Side-chain replacements in a nanobody against a ParE-like toxin

The surface covered by this nanobody centred on a helix rich in acidic side chains, together with the neighbouring N-terminal strand. It belonged to a ParE-like toxin domain-containing protein from a type II toxin-antitoxin system of Pseudomonadota. All structures and binding outcomes here were computed, and none was measured.

Target sequence: MKPNYKPPFSRFVKKAHKPLQLAIEDAVEEICENPEIGEAKVGDLTGIWVYKFKFNRQEYLVAYRPPTPVETEQGAKVELLIIDFYQVGSHENFYDELKRYLRAEG

Starting nanobody sequence: QVQLVESGGGLVRTGGSLRLSCAASGSVGRILYTKWYRQAPGLQREWIATIFFRGKKSYASSVEGRFTGSRENEETVYLYLNNLEPEDTAVYYCEVLHFRTGENYWGQGTQVTVSS

Here is the predicted structure of the unmutated complex.
Amino acid sequence: MKPNYKPPFSRFVKKAHKPLQLAIEDAVEEICENPEIGEAKVGDLTGIWVYKFKFNRQEYLVAYRPPTPVETEQGAKVELLIIDFYQVGSHENFYDELKRYLRAEG
Amino acid sequence: QVQLVESGGGLVRTGGSLRLSCAASGSVGRILYTKWYRQAPGLQREWIATIFFRGKKSYASSVEGRFTGSRENEETVYLYLNNLEPEDTAVYYCEVLHFRTGENYWGQGTQVTVSS
Repeated sequence: MKPNYKPPFSRFVKKAHKPLQLAIEDAVEEICENPEIGEAKVGDLTGIWVYKFKFNRQEYLVAYRPPTPVETEQGAKVELLIIDFYQVGSHENFYDELKRYLRAEG
Repeated sequence: QVQLVESGGGLVRTGGSLRLSCAASGSVGRILYTKWYRQAPGLQREWIATIFFRGKKSYASSVEGRFTGSRENEETVYLYLNNLEPEDTAVYYCEVLHFRTGENYWGQGTQVTVSS
């Protein structure tokens, strides 16, 4: 599957130091290979999944949207499907920031 | 400027083997994956393999068990084609995805011809 990076994700990665960038790249690879590796969210975050990883004893979260069942059925091949990456960051304020972004995106 | 060069194609007999190479030159940054495709005359381009930077791999069912991908280093990926059949005759392409930009790069292709 091909990643699509949303602005909050891209901004965080751009500001991160190289070692953290590499750890985030590893997380993106895991998700692109197996989108079900994260946890599906509910309520205000329905359709969003979150994958957790540790870097320097700190837990980081990656919020993403895999293809829907409809998109998968209409897609010609899995490698042509897109995963939207919304946000990456530490646990503090992660969900509040994510919810604000999703509401502004509409 | 990034350039991709596929090589290793050629003419082989049925049952033969080839090793294709996808080599990136220039500064590409961190690569997320290298994918292999093929296109026979008059047919659609077919995805055949994905090699992730960390070495995880997946294959199309048409080539699984016969084709094996491997990463040699940050710049070069190989595709080993074994037990080749005339139906494998095609131009083989690699695609490299740059992690941070999401931009992809394509090579020009290498011809594989399998004779009866």

Residues are numbered sequentially along each chain, without an antibody numbering scheme. At the start, the binder's Arg30, Arg54 and Lys56 formed salt bridges with target Glu25, Asp26 and Glu30, respectively. Binder Leu32, Leu97 and Phe99 lay against the strand and helix, while Lys35 and Trp47 met target Glu79. Every replacement was made in the binder, on the working design, meaning the best one so far.

1. The first design had tyrosine in place of Leu32, a CDR1 residue that rested against target Pro3, Val28 and Glu29. Swapped into the starting nanobody, it severely impaired predicted binding and was discarded. No reliable pose emerged, but a rigid aromatic ring may have been too bulky for this spot between strand and helix.

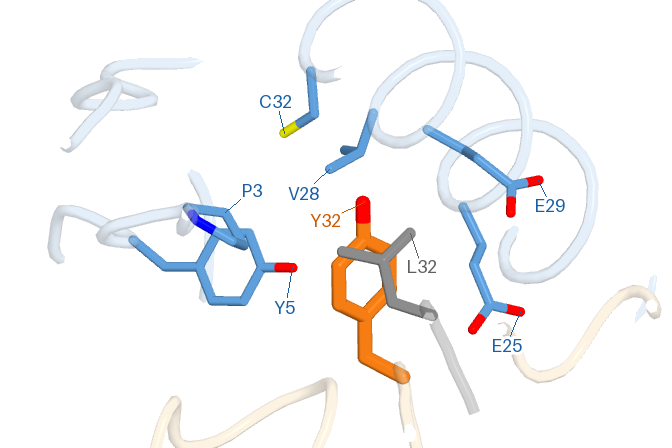
Tyrosine in place of Leu32 near target Pro3, Val28 and Glu29, with the old side chain gray, the new one orange and target residues blue. The close-ups each come from a single predicted structure, whose polar contacts are dashed; only those that persist from model to model count as bonds in the text.

2. Next came isoleucine in place of Arg100 in CDR3, where arginine only grazed target Tyr5, Val13, Lys14 and Gln21. Predicted engagement improved, and this became the working design. Ile100 packed against target Val13 and Lys14; elsewhere, binder Arg54 reached target Glu25 and binder Leu32 left target Glu29. In this pose, a compact hydrophobic group probably suited the valine and avoided putting a positive charge near the lysine.

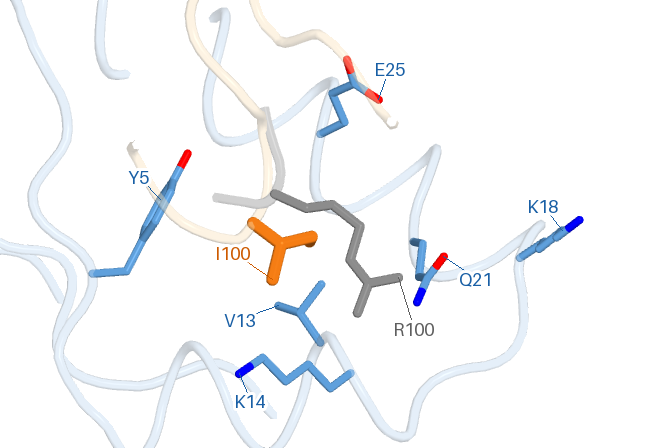
Isoleucine in place of Arg100, with target Tyr5, Val13, Lys14 and Gln21.

3. This design combined arginine in place of Lys56 in CDR2 with leucine in place of Phe99 in CDR3. The lysine had paired with target Glu30, while the phenylalanine touched target Val13, Ile24, Glu25 and Val28 and made a backbone hydrogen bond to Tyr5. The model predicted a looser partner, and neither replacement was kept. Without a dependable pose, the loss could not be traced to either site.

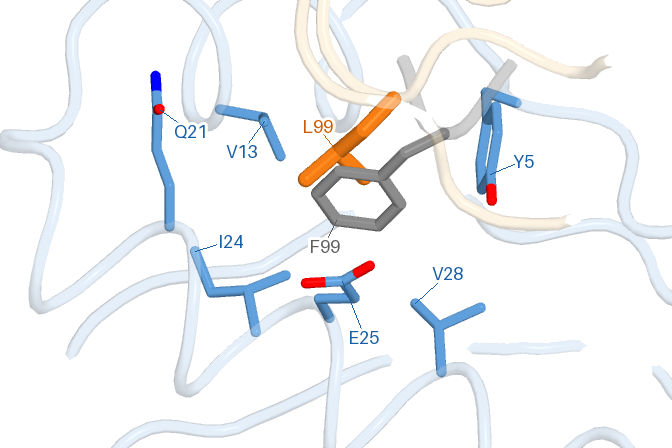
Leucine in place of Phe99, with target Val13, Ile24, Glu25 and Val28.

4. CDR3 received leucine in place of His98, leucine in place of Phe99 and serine in place of Asn104. Beside the broad contact of Phe99, the histidine only brushed target Tyr5, and the asparagine target Lys2. Together the replacements impaired predicted binding and were dropped. Leu98 found no steady contact, Ser104 stayed peripheral, Leu99 touched only target Glu25, and binder Leu32 lost target Val28. Thinner hydrophobic packing was a plausible cause, although no replacement was isolated.

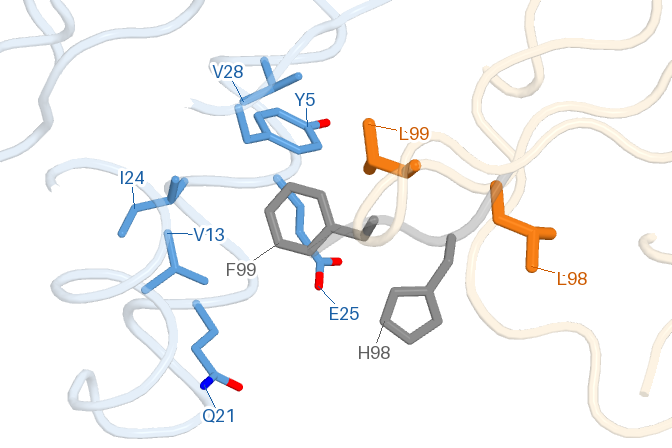
Leucines in place of His98 and Phe99, with target Tyr5, Glu25 and Val28.

5. Tyrosine in place of Leu32 was joined by leucine in place of Phe99 and arginine in place of Ile100. Between them, the old residues covered target Pro3, Val13, Lys14, Ile24, Glu25 and Val28. Computed engagement fell, so the working design stood. The pose was uncertain, and altering these neighbouring hydrophobic contacts together may have left too little to seat the loops.

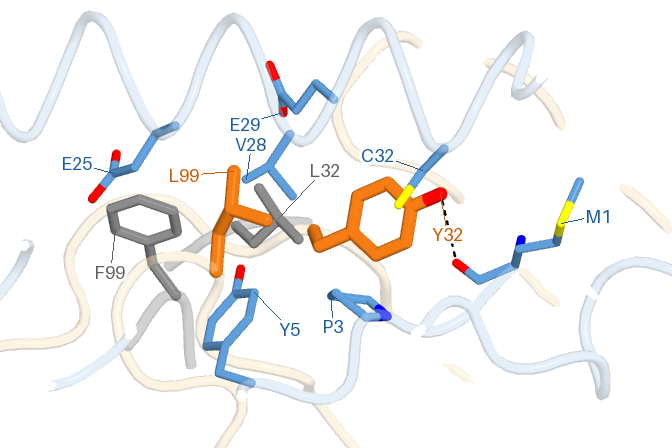
Tyrosine in place of Leu32 and leucine in place of Phe99, with target Pro3, Tyr5, Glu25 and Val28.

6. Glycine in place of Phe53 in CDR2 came with isoleucine in place of Gly102 in CDR3. The phenylalanine had skimmed target Glu25 and Glu29, and the glycine target Tyr5. The result was a looser predicted partner and was set aside. No trustworthy pose explained it, though adding one glycine and removing another could have changed the shapes the loops preferred.

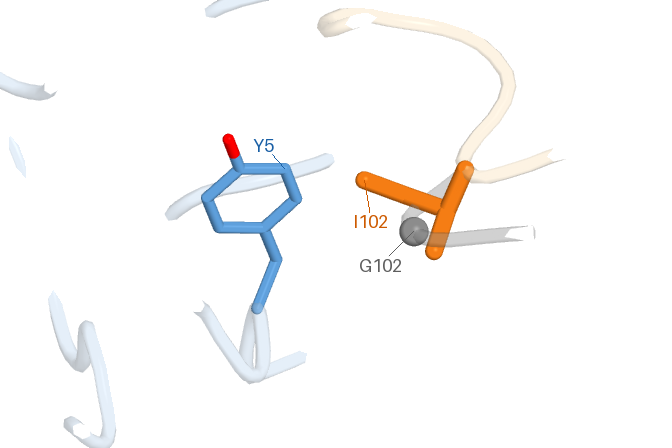
Isoleucine in place of Gly102, beside target Tyr5.

7. Arginine in place of Lys56 returned, now with tyrosine in place of Phe99. These positions had supplied the salt bridge to target Glu30 and the packing around target Ile24 and Val28. The pair sharply impaired modelled binding and was rejected. The binder could not be placed with confidence; burying a hydroxyl among hydrophobic groups might have been costly, but the arginine could also have contributed.

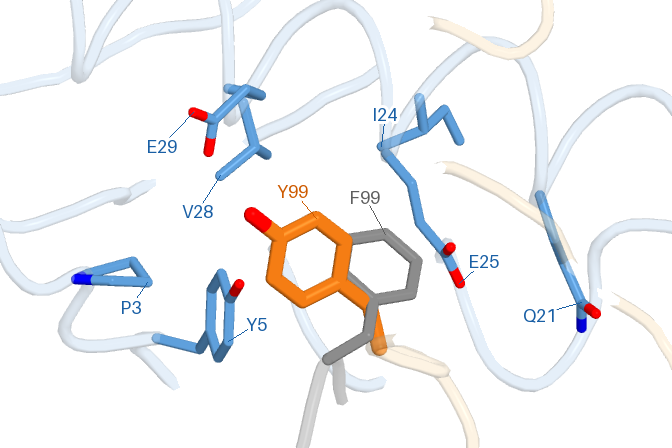
Tyrosine in place of Phe99, with target Tyr5, Ile24, Glu25 and Val28.

8. This design carried tyrosine in place of Phe52, whose CDR2 ring lay against target Glu29 and Glu33. Predicted engagement improved, and the replacement was kept. Tyr52 preserved both contacts and added a hydrogen bond to target Glu33, although binder Arg54 lost its backbone hydrogen bond to target Glu29. The hydroxyl probably helped by offering a donor to a carboxylate already beside the ring.

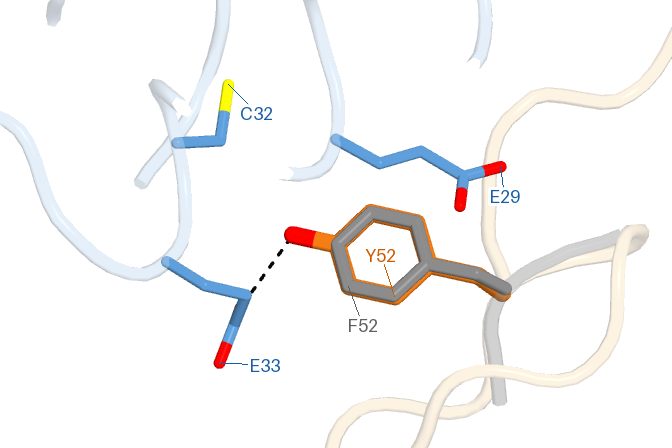
Tyrosine in place of Phe52, with target Glu29, Cys32 and Glu33.

9. Leucine in place of Phe99 was paired with alanine in place of Gly102. The ring still spanned target Val13, Ile24, Glu25 and Val28, whereas the glycine scarcely reached target Lys2 and Tyr5. The model predicted a tighter partner, and both were carried forward. The pose shifted: Leu99 kept the backbone bond to target Tyr5 and met Glu25, Val28 and Glu29, while binder Ala102 settled on that same tyrosine. Binder Arg30 gained salt bridges to target Asp26 and Glu29, though Tyr52 lost its new hydrogen bond and Leu32 lost target Val28. Since Leu99 had featured in several poorer designs, its value probably depended on its neighbours and the pose.

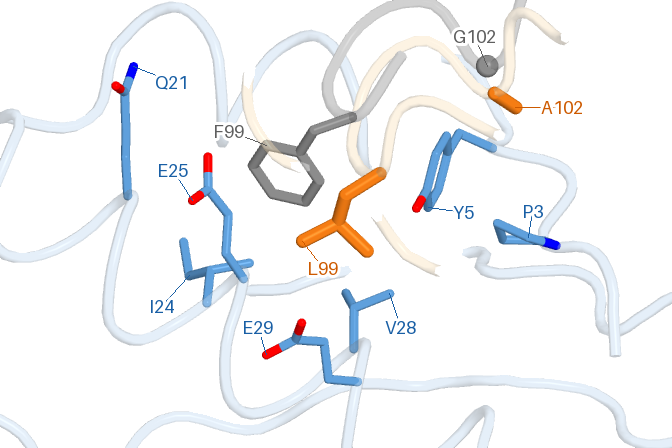
Leucine in place of Phe99 and alanine in place of Gly102, with target Tyr5, Glu25, Val28 and Glu29.

10. Aspartate went in place of Arg54, the CDR2 residue now salt-bridged to target Glu29 and Glu30. In the working design, this greatly impaired predicted binding, and arginine stayed. There was no reliable pose to inspect, but reversing the charge presumably exchanged attraction for repulsion against the acidic helix.

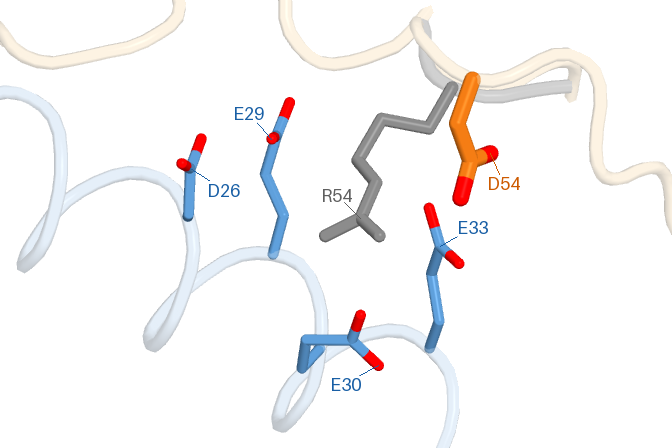
Aspartate in place of Arg54, laid onto the earlier design's pose, with target Asp26, Glu29, Glu30 and Glu33.

11. Next door, arginine went in place of Phe53, which made only glancing contact with target Glu29. Computed engagement improved, giving a new working design. Arg53 took over the salt bridge to that glutamate from Arg54, and binder Asn104 gained a hydrogen bond to target Lys2. A flexible cation probably made better use of this acidic surface than a mostly idle ring.

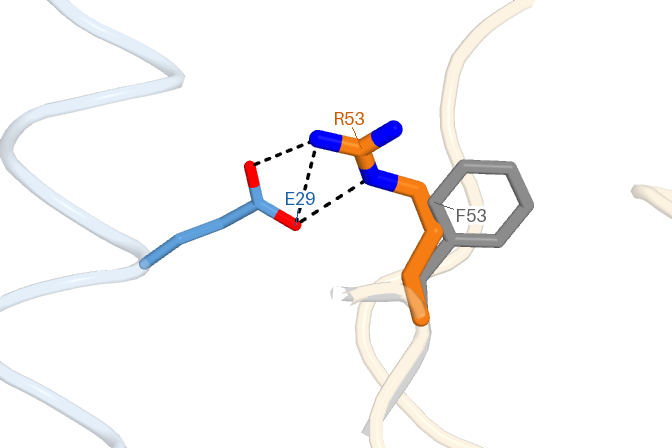
Arginine in place of Phe53, beside target Glu29.

12. Tyrosine in place of Leu32 was tried in this newer setting, where the leucine touched target Pro3, Glu29 and Cys32. It gave a looser predicted partner, and leucine was retained. Tyr32 kept those contacts and hydrogen-bonded to the backbone of target Met1, but binder Tyr37 and Trp47 lost target Leu80, and binder Thr50 lost target Glu79. The larger ring seemed to gain a local bond at the expense of packing farther away.

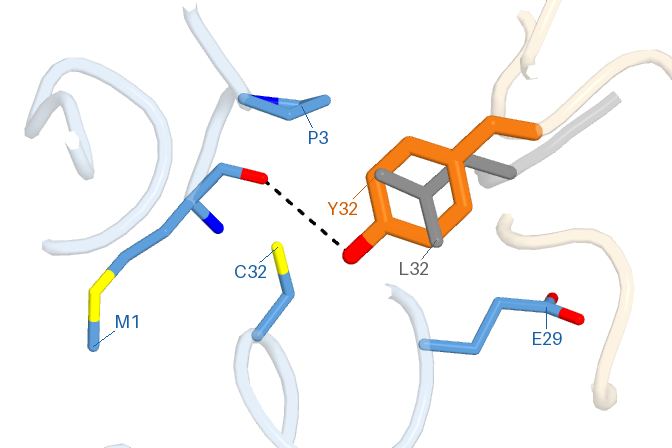
Tyrosine in place of Leu32, with target Met1, Pro3, Glu29 and Cys32.

13. This design put serine in place of Leu99, which lay against target Glu25, Val28 and Glu29. The replacement strongly impaired predicted binding and was discarded. Ser99 kept the backbone bond to target Tyr5 and hydrogen-bonded to Glu25, but no longer reached Val28 or Glu29. Binder Arg30 traded its bridges to target Asp26 and Glu29 for contacts with Gln21 and Leu22, and binder Leu32 left target Pro3. New polar contacts apparently could not make up for the missing hydrophobic bulk.

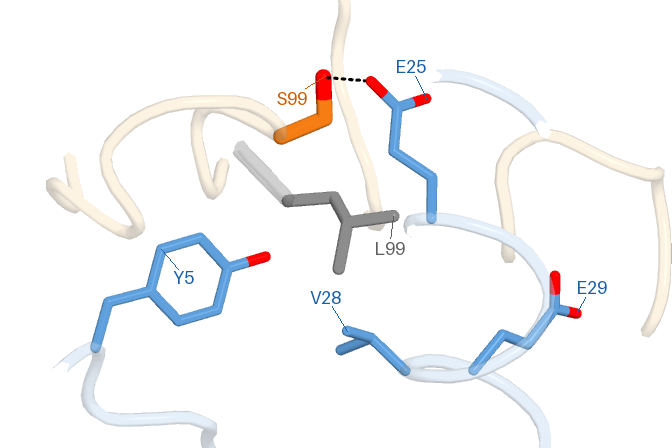
Serine in place of Leu99, with target Tyr5, Glu25, Val28 and Glu29.

14. Leucine went in place of Lys35, a CDR1 residue hydrogen-bonded to the backbone of target Glu79. Modelled engagement dropped steeply, so lysine stayed. Leu35 packed against target Lys2 and Leu80 in a shifted pose. Despite some new contacts elsewhere, binder Leu32 lost target Pro3 and Cys32, and binder Arg30 its bridge to target Glu29. The lysine's bond, which a leucine side chain cannot make, may have held the binder in register.

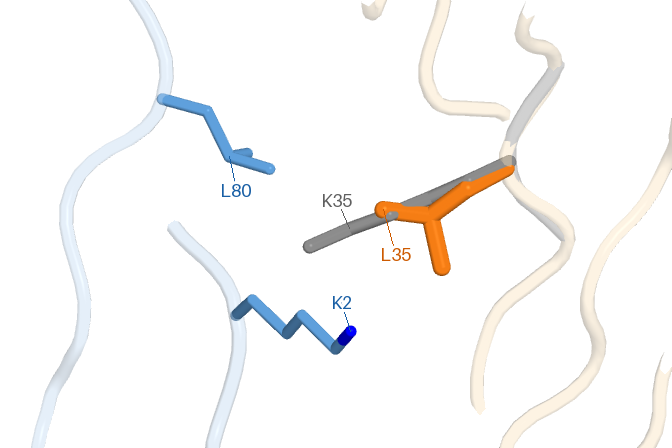
Leucine in place of Lys35, with the old binder laid onto the new pose near target Lys2 and Leu80.

15. Threonine in place of Ser58 in CDR2 accompanied arginine in place of Ile100 and serine in place of Asn104. The old serine had hydrogen-bonded to target Glu79 and the asparagine to target Lys2, while the isoleucine touched target Val13 and Glu25. The model predicted a tighter partner, and all three were kept. Thr58 preserved the bond to target Glu79, binder Thr50 added another, and Ser104 barely reached target Lys2. Arg100 packed against target Val13 and Gln21 and formed a salt bridge with Glu25. The earlier pose shift may have given arginine a partner it initially lacked, but the gain belonged to the set.

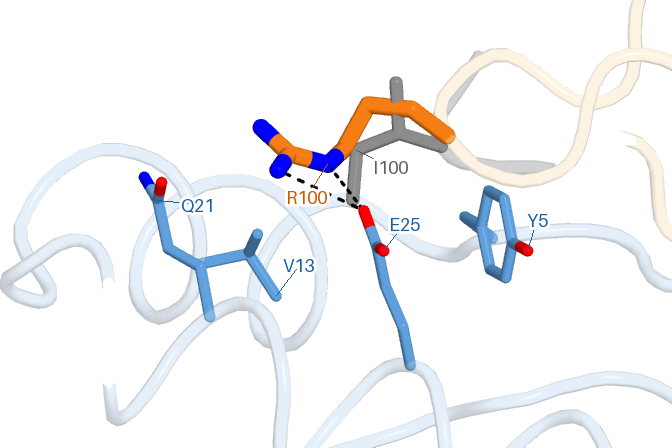
Arginine in place of Ile100, with target Tyr5, Val13, Gln21 and Glu25.

16. Isoleucine went in place of Thr101, a CDR3 residue that only brushed target Tyr5. The replacement left predicted binding essentially unaltered and was not adopted. Ile101 was equally peripheral, so its extra hydrophobic surface probably had nothing to bury itself against.

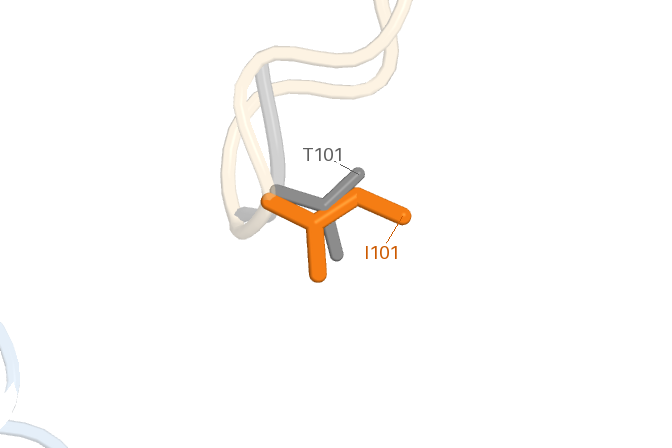
Isoleucine in place of Thr101, with no target residue close enough to be drawn.

17. Histidine in place of Tyr33 in CDR1 came with tryptophan in place of Leu99. The tyrosine had grazed target Met1 and Lys2, and the leucine sat on target Glu25, Val28 and Glu29. Predicted engagement was greatly reduced, and the working design stood. His33 hydrogen-bonded to target Glu29 and the Met1 backbone, while Trp99 spread over target Val13, Gln21, Ile24 and Glu25. However, binder Arg30 lost its bridges to target Asp26 and Glu29, as it had with Ser99. That loss may have outweighed the added contacts, though neither replacement was tested alone.

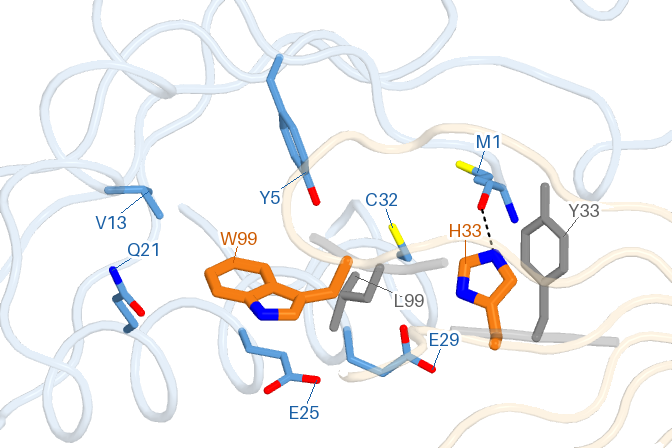
Histidine in place of Tyr33 and tryptophan in place of Leu99, with target Met1, Val13, Glu25, Glu29 and Cys32.

The best design overall was the fifteenth, with a confidently modelled interface and far better predicted binding than the start. It differed by Tyr52, Arg53, Thr58, Leu99, Ala102 and Ser104, position 100 having returned to arginine.

Final nanobody sequence: QVQLVESGGGLVRTGGSLRLSCAASGSVGRILYTKWYRQAPGLQREWIATIYRRGKKTYASSVEGRFTGSRENEETVYLYLNNLEPEDTAVYYCEVLHLRTAESYWGQGTQVTVSS

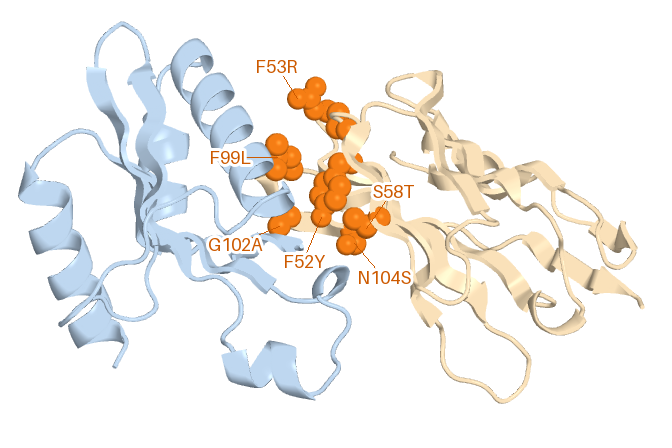
The whole final complex, with the target pale blue, the binder pale orange and side chains that differ from the start as orange spheres.

The predictions favored positive charge along the target's acidic helix, supplied by binder Arg30, Arg53, Arg54 and, in the final pose, Arg100. Between helix and strand they favored moderate hydrophobic side chains, namely binder Leu32, Leu97 and Leu99, the last accompanied by a small Ala102 against target Tyr5. Around target Glu79 they favored hydrogen-bond donors at binder Lys35, Thr50, Tyr52 and Thr58, with framework Tyr37 and Trp47 covering target Leu80.

They argued against an acid at binder position 54, tyrosine at 32, leucine at 35 and serine at 99. Tyrosine and tryptophan at 99 also fared badly, although each was tried only in combination. Above all, the predictions favored preserving the salt bridges, the central packing and the grip on target Glu79 and Leu80 together, since new local contacts often came at the cost of one of them.